# Substitutions in a nanobody against a heme-binding protein

Our target is a heme-binding protein from Pseudomonadota: MKPEIAQQMAEAAMIHCREAGYQVGVTVVDRFGIPQVFLRDRYAGVHVYETSRRKAWTAVSFRTGTSDLDLATQPGNSSFGIRHLSEALPLGGGLVIDGGGSMVGGIGVSGAPGPDLDDECAQAGIDAVEDQIAF

Our starting binder is a nanobody, numbered sequentially along its chain: QVQLQESGGGLVQAGGSLRLSCAASGTTDNINLMGWYRQAPGKEREFVAAILSIGTIDYADSVKGRFTISRDNAKNTVYLQMNSLKPEDTAVYYCAVIRYDEELKKLFEYWGQGTQVTVSS

Backbone model:
């Protein structure tokens, strides 16, 4: 994904959370899980880089949002080996970025009061640049 | 469906080496992870090593520097080179595969039957 678009996406996600009253960190990764952009709001917690990066990485690695992975790895569901990986974080706030039917990267958000709110900010970031995502 | 065939287990003296193989067949598109877990008698199954389609390799701390995971993408086969084996490496080694199904938008997990590795002192 173009770095300028990744930065706009990260900024929109961070601002969406800020306007909702939350200070977050946002990481956008490429299709290989390599960070292109990280933004941390002024008062976001100390761990938001590692957690947002790992959420984005996890989404890309398994082509699946981290909220869905959280559900898929609960007791009584199929036993995915995902939770044993050192880099994996199957906790809501990580989303796959699609461009024209192909995965182009991932976005991760951390620092909202719950994983559903992290997801909401991540989706707002994607929506803000939807027309600009390269195929 | 994915079928897994492990091979390469056996008996070896401490300090020796073994190479495990696991071939995946059947529906092998979109394999996201191939890896190895092990279970010693009376213990829980534990993570050993994994290689992801995006290129990431992960190892349990207990095997770092001694074990090497690799993958032949053309054959959908994962290998575990085990060097400097110790008696505590004695276990059944299981191959695991995680596949993403594009139609169902769902991850599926598959396990091999296991291959015994025994390290004598």
């Amino acid at each position: 994904m173009k770095p300028e678009i990744a930065q706009q996406m990260a900024e929109a996600a961070m601002i969406h959370c800020r306007e909702a009253g939350y200070q977050v960190g946002v990481t956008v990764v490429d299709r290989f899980g390599i960070p292109q952009v990280f933004l941390r709001d002024r008062y976001a917690g100390v761990h938001v880089y590692e957690t947002s990066r790992r959420k984005a990485w996890t989404a890309v690695s398994f082509r699946t949002g981290t909220s869905d992975l959280d559900l898929a790895t609960q007791p009584g569901n199929s036993s995915f080996g995902i939770r044993h990986l050192s880099e994996a974080l199957p906790l809501g706030g990580g989303l796959v970025i699609d461009g024209g039917g192909s995965m182009v990267g991932g976005i991760g958000v951390s620092g909202a009061p719950g994983p559903d709110l992290d997801d909401e900010c991540a989706q707002a970031g994607i929506d803000a640049v939807e027309d600009q995502i390269a195929f | 469906q994915v079928q897994l065939q492990e091979s390469g287990g056996g008996l070896v003296q401490a300090g020796g080496s073994l190479r495990l193989s696991c071939a995946a067949s059947g529906t092998t598109d979109n394999i996201n992870l191939m890896g190895w877990y092990r279970q010693a008698p009376g213990k829980e199954r534990e993570f050993v090593a994994a290689i992801l389609s995006i290129g990431t390799i992960d190892y349990a701390d207990s095997v770092k520097g001694r074990f090497t995971i690799s993958r032949d993408n053309a054959k959908n086969t994962v290998y575990l080179q085990m060097n400097s084996l110790k008696p505590e490496d004695t276990a059944v080694y299981y191959c695991a595969v995680i596949r993403y199904d594009e139609e169902l938008k769902k991850l599926f997990e598959y396990w091999g039957q296991g291959t015994q590795v025994t390290v004598s002192s």

Every structure and binding outcome here is computed rather than measured.

## Aspartate 58 to tyrosine

The predicted binding call for aspartate 58 to tyrosine is a large loss. In the binder's CDR2 loop, Asp58 hydrogen-bonds to both the backbone and side chain of target Ser86. The variant cannot be placed reliably, so we can only infer that the bulky ring disrupts this pairing.

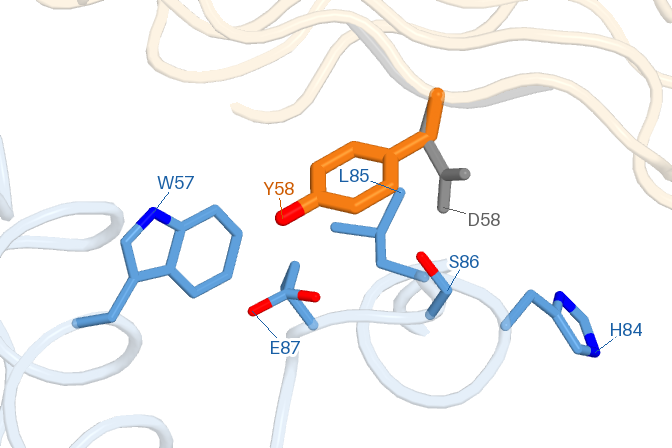
Aspartate 58 to tyrosine, overlaid on the earlier pose near target Ser86, with the old side chain gray, the new one orange and target residues blue. Throughout, dashed lines are the polar contacts of just the one model drawn; the text goes by what most predictions agree on, which may be fewer bonds.

## Asparagine 32 to methionine, leucine 107 to phenylalanine

With asparagine 32 to methionine and leucine 107 to phenylalanine, predicted affinity comes out far behind the working design, still our starting sequence. Asn32 in CDR1 and Leu107 in CDR3 both originally touch target Phe62. Without a trustworthy model of the new complex, we cannot apportion blame.

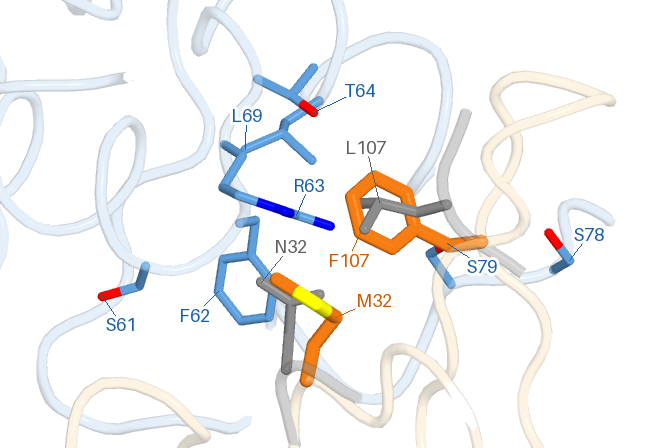
Asparagine 32 to methionine and leucine 107 to phenylalanine, around target Phe62 and Leu69.

## Threonine 56 to tyrosine

We change threonine 56 to tyrosine, and the modelled hold is tighter. In CDR2, Thr56 touches only target Trp57. Tyrosine also lies against target Leu85 and Glu87, and hydrogen-bonds to Ser86 and the Glu87 backbone. A ring with a polar tip seems to suit this mixed surface, and we keep it.

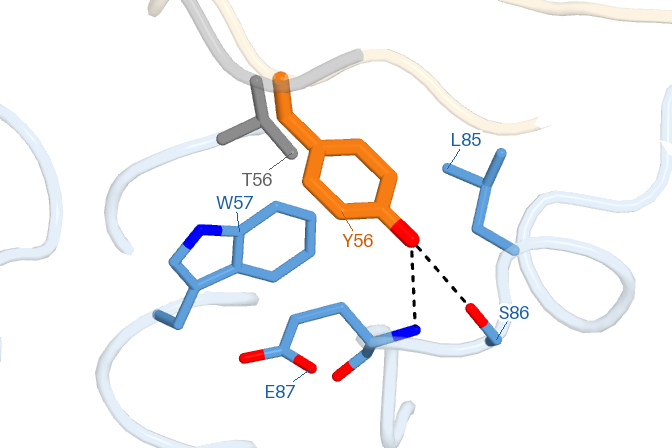
Threonine 56 to tyrosine, with target Trp57, Leu85, Ser86 and Glu87.

## Asparagine 30 to aspartate, isoleucine 54 to methionine

Asparagine 30 to aspartate and isoleucine 54 to methionine send predicted binding up. Position 30 in CDR1 loses its hydrogen bond to target Arg63, while position 54 in CDR2 keeps target Trp57 but leaves Ser61. These local losses don't explain the gain, though binder Tyr37 and Glu109 pick up contacts elsewhere. Both substitutions carry forward.

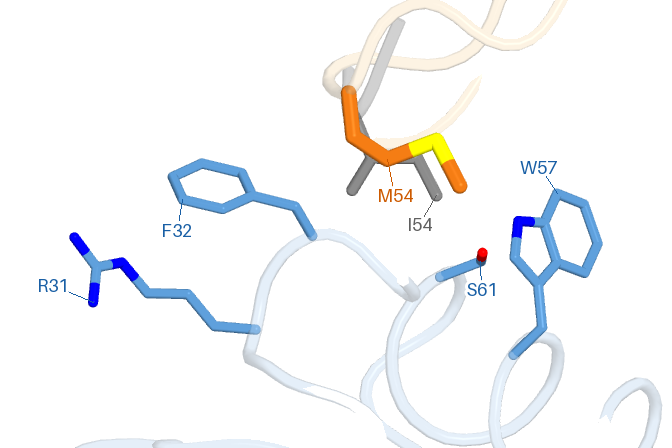
Isoleucine 54 to methionine, near target Trp57 and Ser61.

## Asparagine 32 to leucine

Asparagine 32 to leucine is predicted to enhance affinity over the working design. We trade a hydrogen bond to the target's Ser61 backbone for packing against its Phe62 and Arg63, and binder Asp30 now forms a salt bridge with that arginine. Leucine plausibly suits the aromatic ring and the arginine's hydrocarbon stem. It joins the working design.

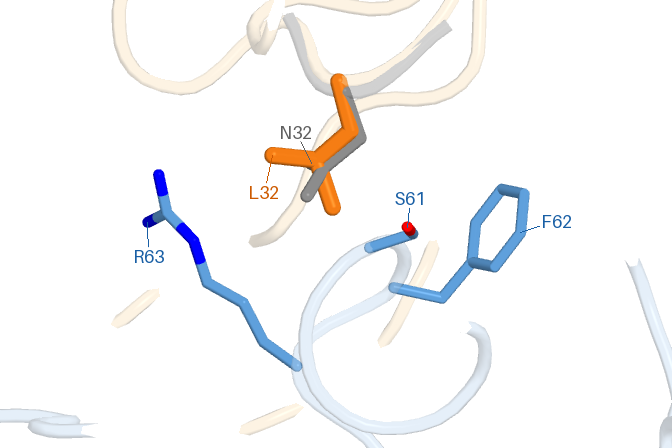
Asparagine 32 to leucine, beside target Ser61, Phe62 and Arg63.

## Leucine 107 to phenylalanine, glutamate 109 to methionine

With leucine 107 to phenylalanine and glutamate 109 to methionine, the modelled complex seems more loosely bound. Phe107 finds new packing, including target Ala72 and Ile82, but its CDR3 neighbour at 109 gives up hydrogen bonds to target Ser78 and the Ser79 backbone. Perhaps the packing cannot repay that polar loss.

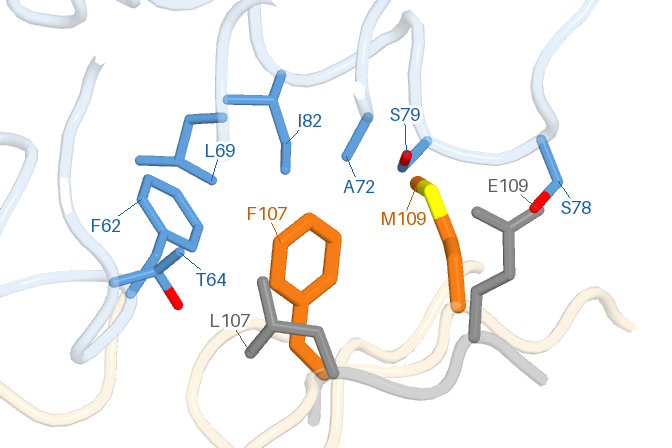
Leucine 107 to phenylalanine and glutamate 109 to methionine, near target Ser78, Ser79 and Ile82.

## Valine 97 to phenylalanine

The computed call for valine 97 to phenylalanine is essentially no change. Neither side chain makes lasting contact with the target from this CDR3 position, which may be why. We stay with valine.

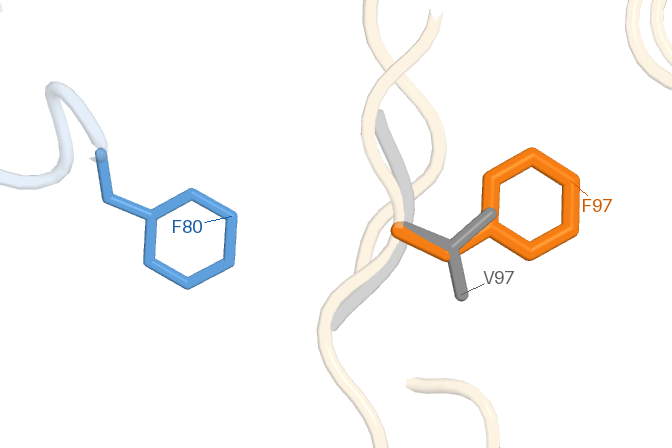
Valine 97 to phenylalanine, with target Phe80.

## Leucine 32 to tryptophan, tyrosine 110 to serine

For leucine 32 to tryptophan plus tyrosine 110 to serine, predicted affinity falls far behind the working design. Trp32 still meets target Phe62 and Arg63, but binder Tyr100 loses that arginine. Position 110 in CDR3 has no stable target contact either way. Crowding at 32 or an altered CDR3 shape could be responsible.

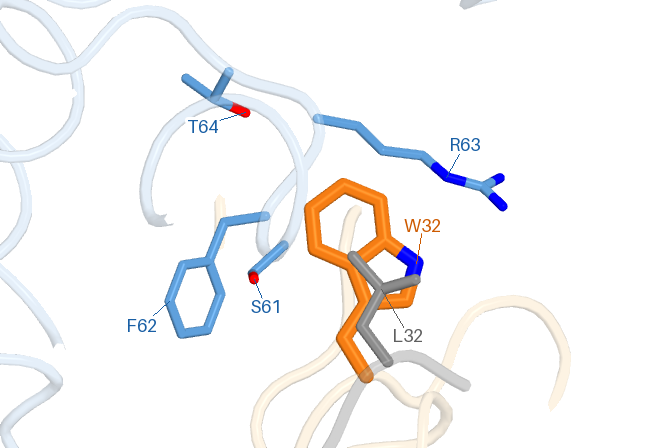
Leucine 32 to tryptophan, beside target Phe62 and Arg63.

## Leucine 32 to aspartate

Change leucine 32 to aspartate, and the predicted hold is much looser. Asp32 gains a salt bridge to target Arg63, yet leucine's packing against Phe62 and Arg63 disappears. Covering this patch apparently matters more than matching its charge.

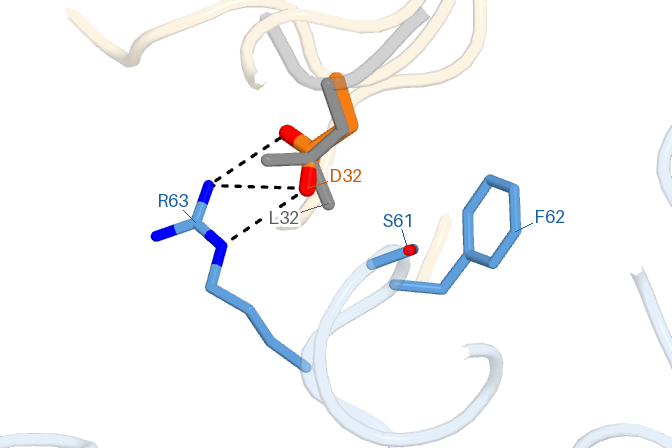
Leucine 32 to aspartate, beside target Phe62 and Arg63.

## Leucine 52 to methionine, tyrosine 56 to valine

Leucine 52 to methionine and tyrosine 56 to valine, both in CDR2, send computed binding sharply down. Met52 keeps target Trp57 and Phe62 but loses Leu85. Val56 only grazes target Trp57 and no longer reaches Leu85 or Glu87. Either loss could contribute.

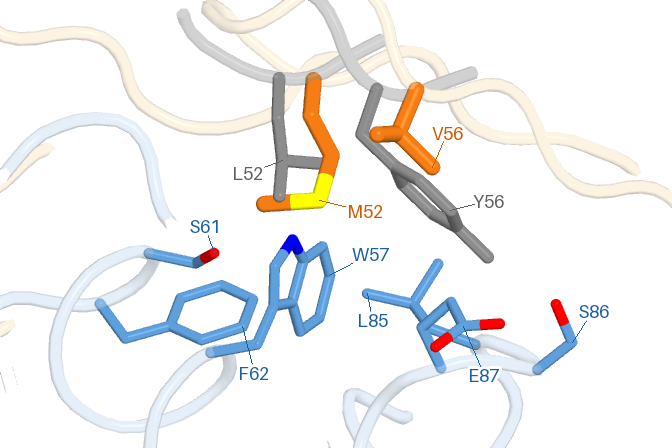
Leucine 52 to methionine and tyrosine 56 to valine, around target Trp57, Phe62 and Leu85.

## Tyrosine 56 to isoleucine

Tyrosine 56 to isoleucine is predicted to reduce affinity greatly. Isoleucine rests against target Trp57, but the contacts with Leu85 and Glu87, backbone hydrogen bond included, are gone. Hydrophobicity alone seems a poor substitute for tyrosine's reach and hydroxyl.

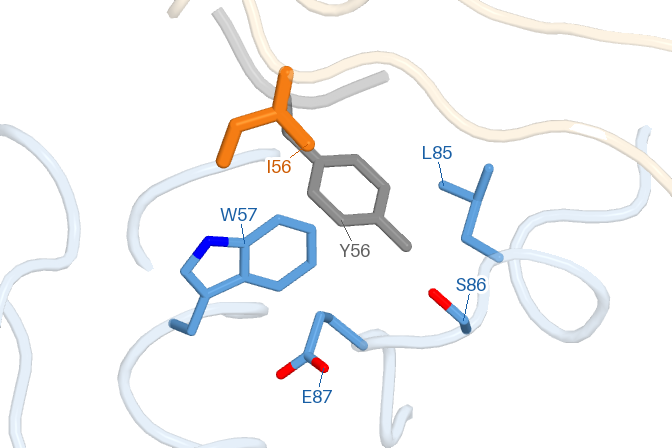
Tyrosine 56 to isoleucine, with target Trp57, Leu85 and Glu87.

## Tyrosine 56 to glutamine, aspartate 58 to valine

With tyrosine 56 to glutamine and aspartate 58 to valine, the predicted complex seems far more loosely bound. Gln56 retains only target Trp57. Val58 still touches target Leu85, but its nonpolar side chain cannot hydrogen-bond to Ser86. Two neighbouring polar attachments thus vanish together.

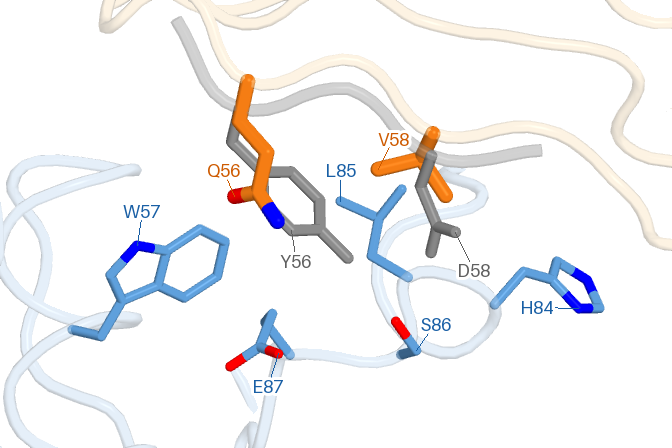
Tyrosine 56 to glutamine and aspartate 58 to valine, near target Trp57, Leu85 and Ser86.

## Tyrosine 100 to leucine

The predicted call for tyrosine 100 to leucine is a loss. Both side chains lean on target Arg63 from CDR3, so the local contacts don't settle why. An aromatic ring may suit the arginine's positive charge better, and binder Glu109 also loses a hydrogen bond to the target's Ser79 backbone.

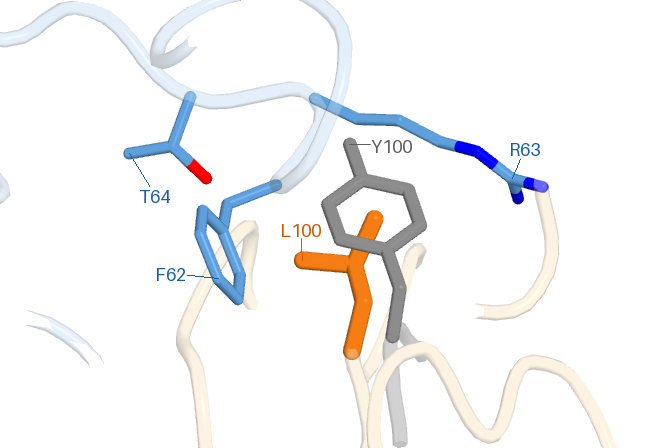
Tyrosine 100 to leucine, beside target Arg63.

## Aspartate 58 to glycine

For aspartate 58 to glycine, expected affinity comes out behind the working design. Glycine hardly brushes target Leu85 and makes neither hydrogen bond to Ser86. Since no bulk is added, this suggests that aspartate's own contacts matter, though extra loop flexibility could also cost something.

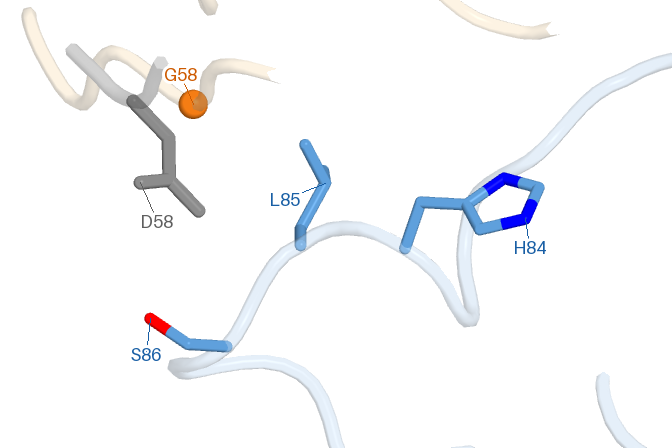
Aspartate 58 to glycine, with target His84, Leu85 and Ser86.

## Tyrosine 56 to glutamine

We change tyrosine 56 to glutamine alone, and the modelled hold is looser. Glutamine hydrogen-bonds to target Trp57, apparently too little to replace the contacts with Leu85 and Glu87. The drop is smaller than when Val58 came with it, suggesting that valine added its own penalty.

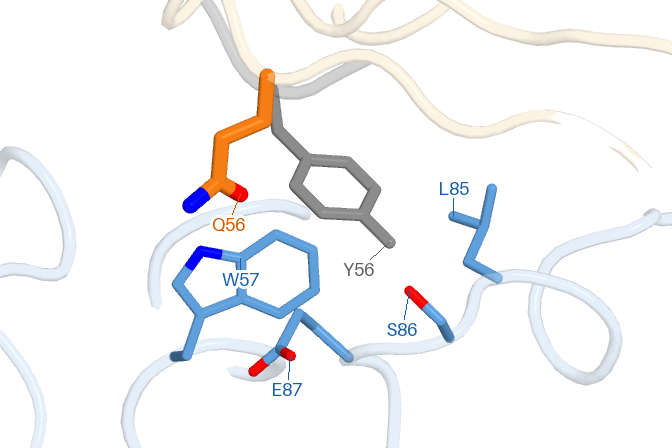
Tyrosine 56 to glutamine, with target Trp57, Leu85 and Glu87.

## Leucine 32 to threonine

Leucine 32 to threonine takes predicted binding down from the working design. Threonine keeps target Phe62 but no longer reaches Arg63. Being shorter and more polar, it probably covers this patch less well.

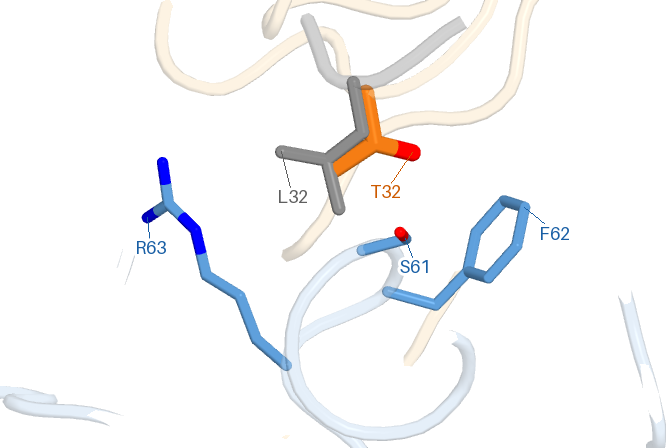
Leucine 32 to threonine, beside target Phe62 and Arg63.

## Serine 53 to tryptophan

Serine 53 to tryptophan is predicted to enhance affinity. In CDR2, Ser53 has no persistent partner on the target. Tryptophan nestles against target Phe32, Val60, Ser61 and Met103, and hydrogen-bonds to the Ser61 backbone. The large ring appears to claim a mostly hydrophobic patch that serine cannot reach, and we keep it.

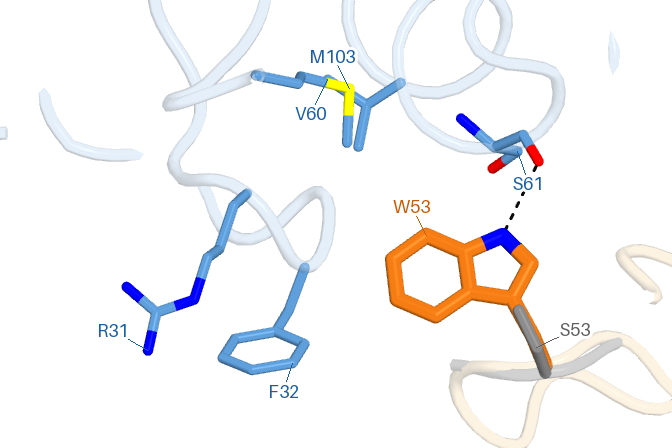
Serine 53 to tryptophan, among target Phe32, Val60, Ser61 and Met103.

## Phenylalanine 108 to proline

With phenylalanine 108 to proline, the computed complex seems much more loosely bound. Phe108 only skims target Phe80, and the variant has no dependable placement to inspect. Proline restricts the backbone and removes an amide hydrogen, so it may distort CDR3.

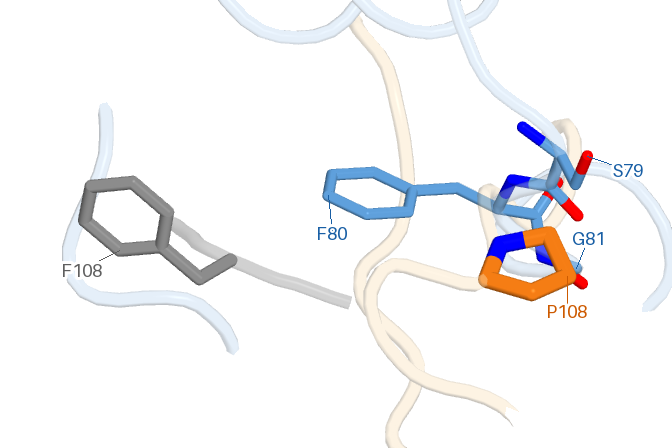
Phenylalanine 108 to proline, overlaid on the earlier pose near target Phe80.

## The resulting design and what this target wants

Our best design overall is: QVQLQESGGGLVQAGGSLRLSCAASGTTDDILLMGWYRQAPGKEREFVAAILWMGYIDYADSVKGRFTISRDNAKNTVYLQMNSLKPEDTAVYYCAVIRYDEELKKLFEYWGQGTQVTVSS

It carries Asp30, Leu32, Trp53, Met54 and Tyr56, and is predicted to bind far better than the start, with a confidently modelled interface.

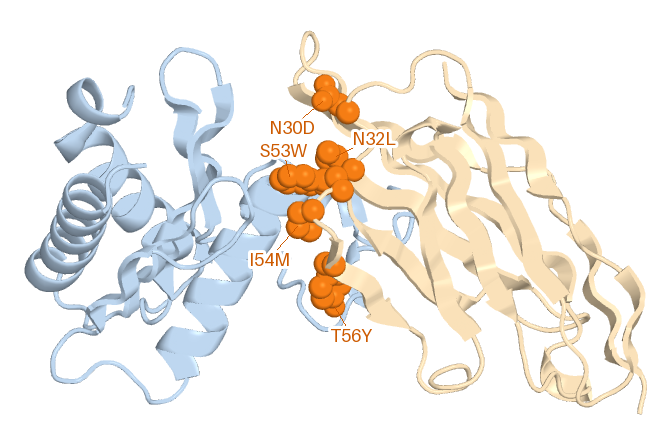
The whole final complex, with the target pale blue, the binder pale orange and side chains that differ from the start as orange spheres.

In the binder's CDR2, the predictions favor large aromatics that also hydrogen-bond: Trp53 against the target's Phe32, Val60 and Met103 patch, and Tyr56 spanning its Trp57, Leu85 and Glu87. Beside them, they favor a short polar Asp58 paired with target Ser86. Around target Phe62 and Arg63, they prefer a medium-sized hydrophobic residue at binder position 32 and an aromatic at 100. Binder Asp30 adds a salt bridge, though its benefit is never separated from that of Met54.

Binder Phe47 and Leu52 supply hydrophobic contact with target Leu85, while binder Tyr37 and Glu109 hydrogen-bond to the target loop from Ser79 to Gly81. None of these four is tested alone.

The predictions argue against smaller residues at binder position 56, replacing Asp58, short polar or charged residues at 32, and proline at 108. Overall, they favor extending the packing while preserving the hydrogen bonds to the target's Ser79 and Ser86 regions.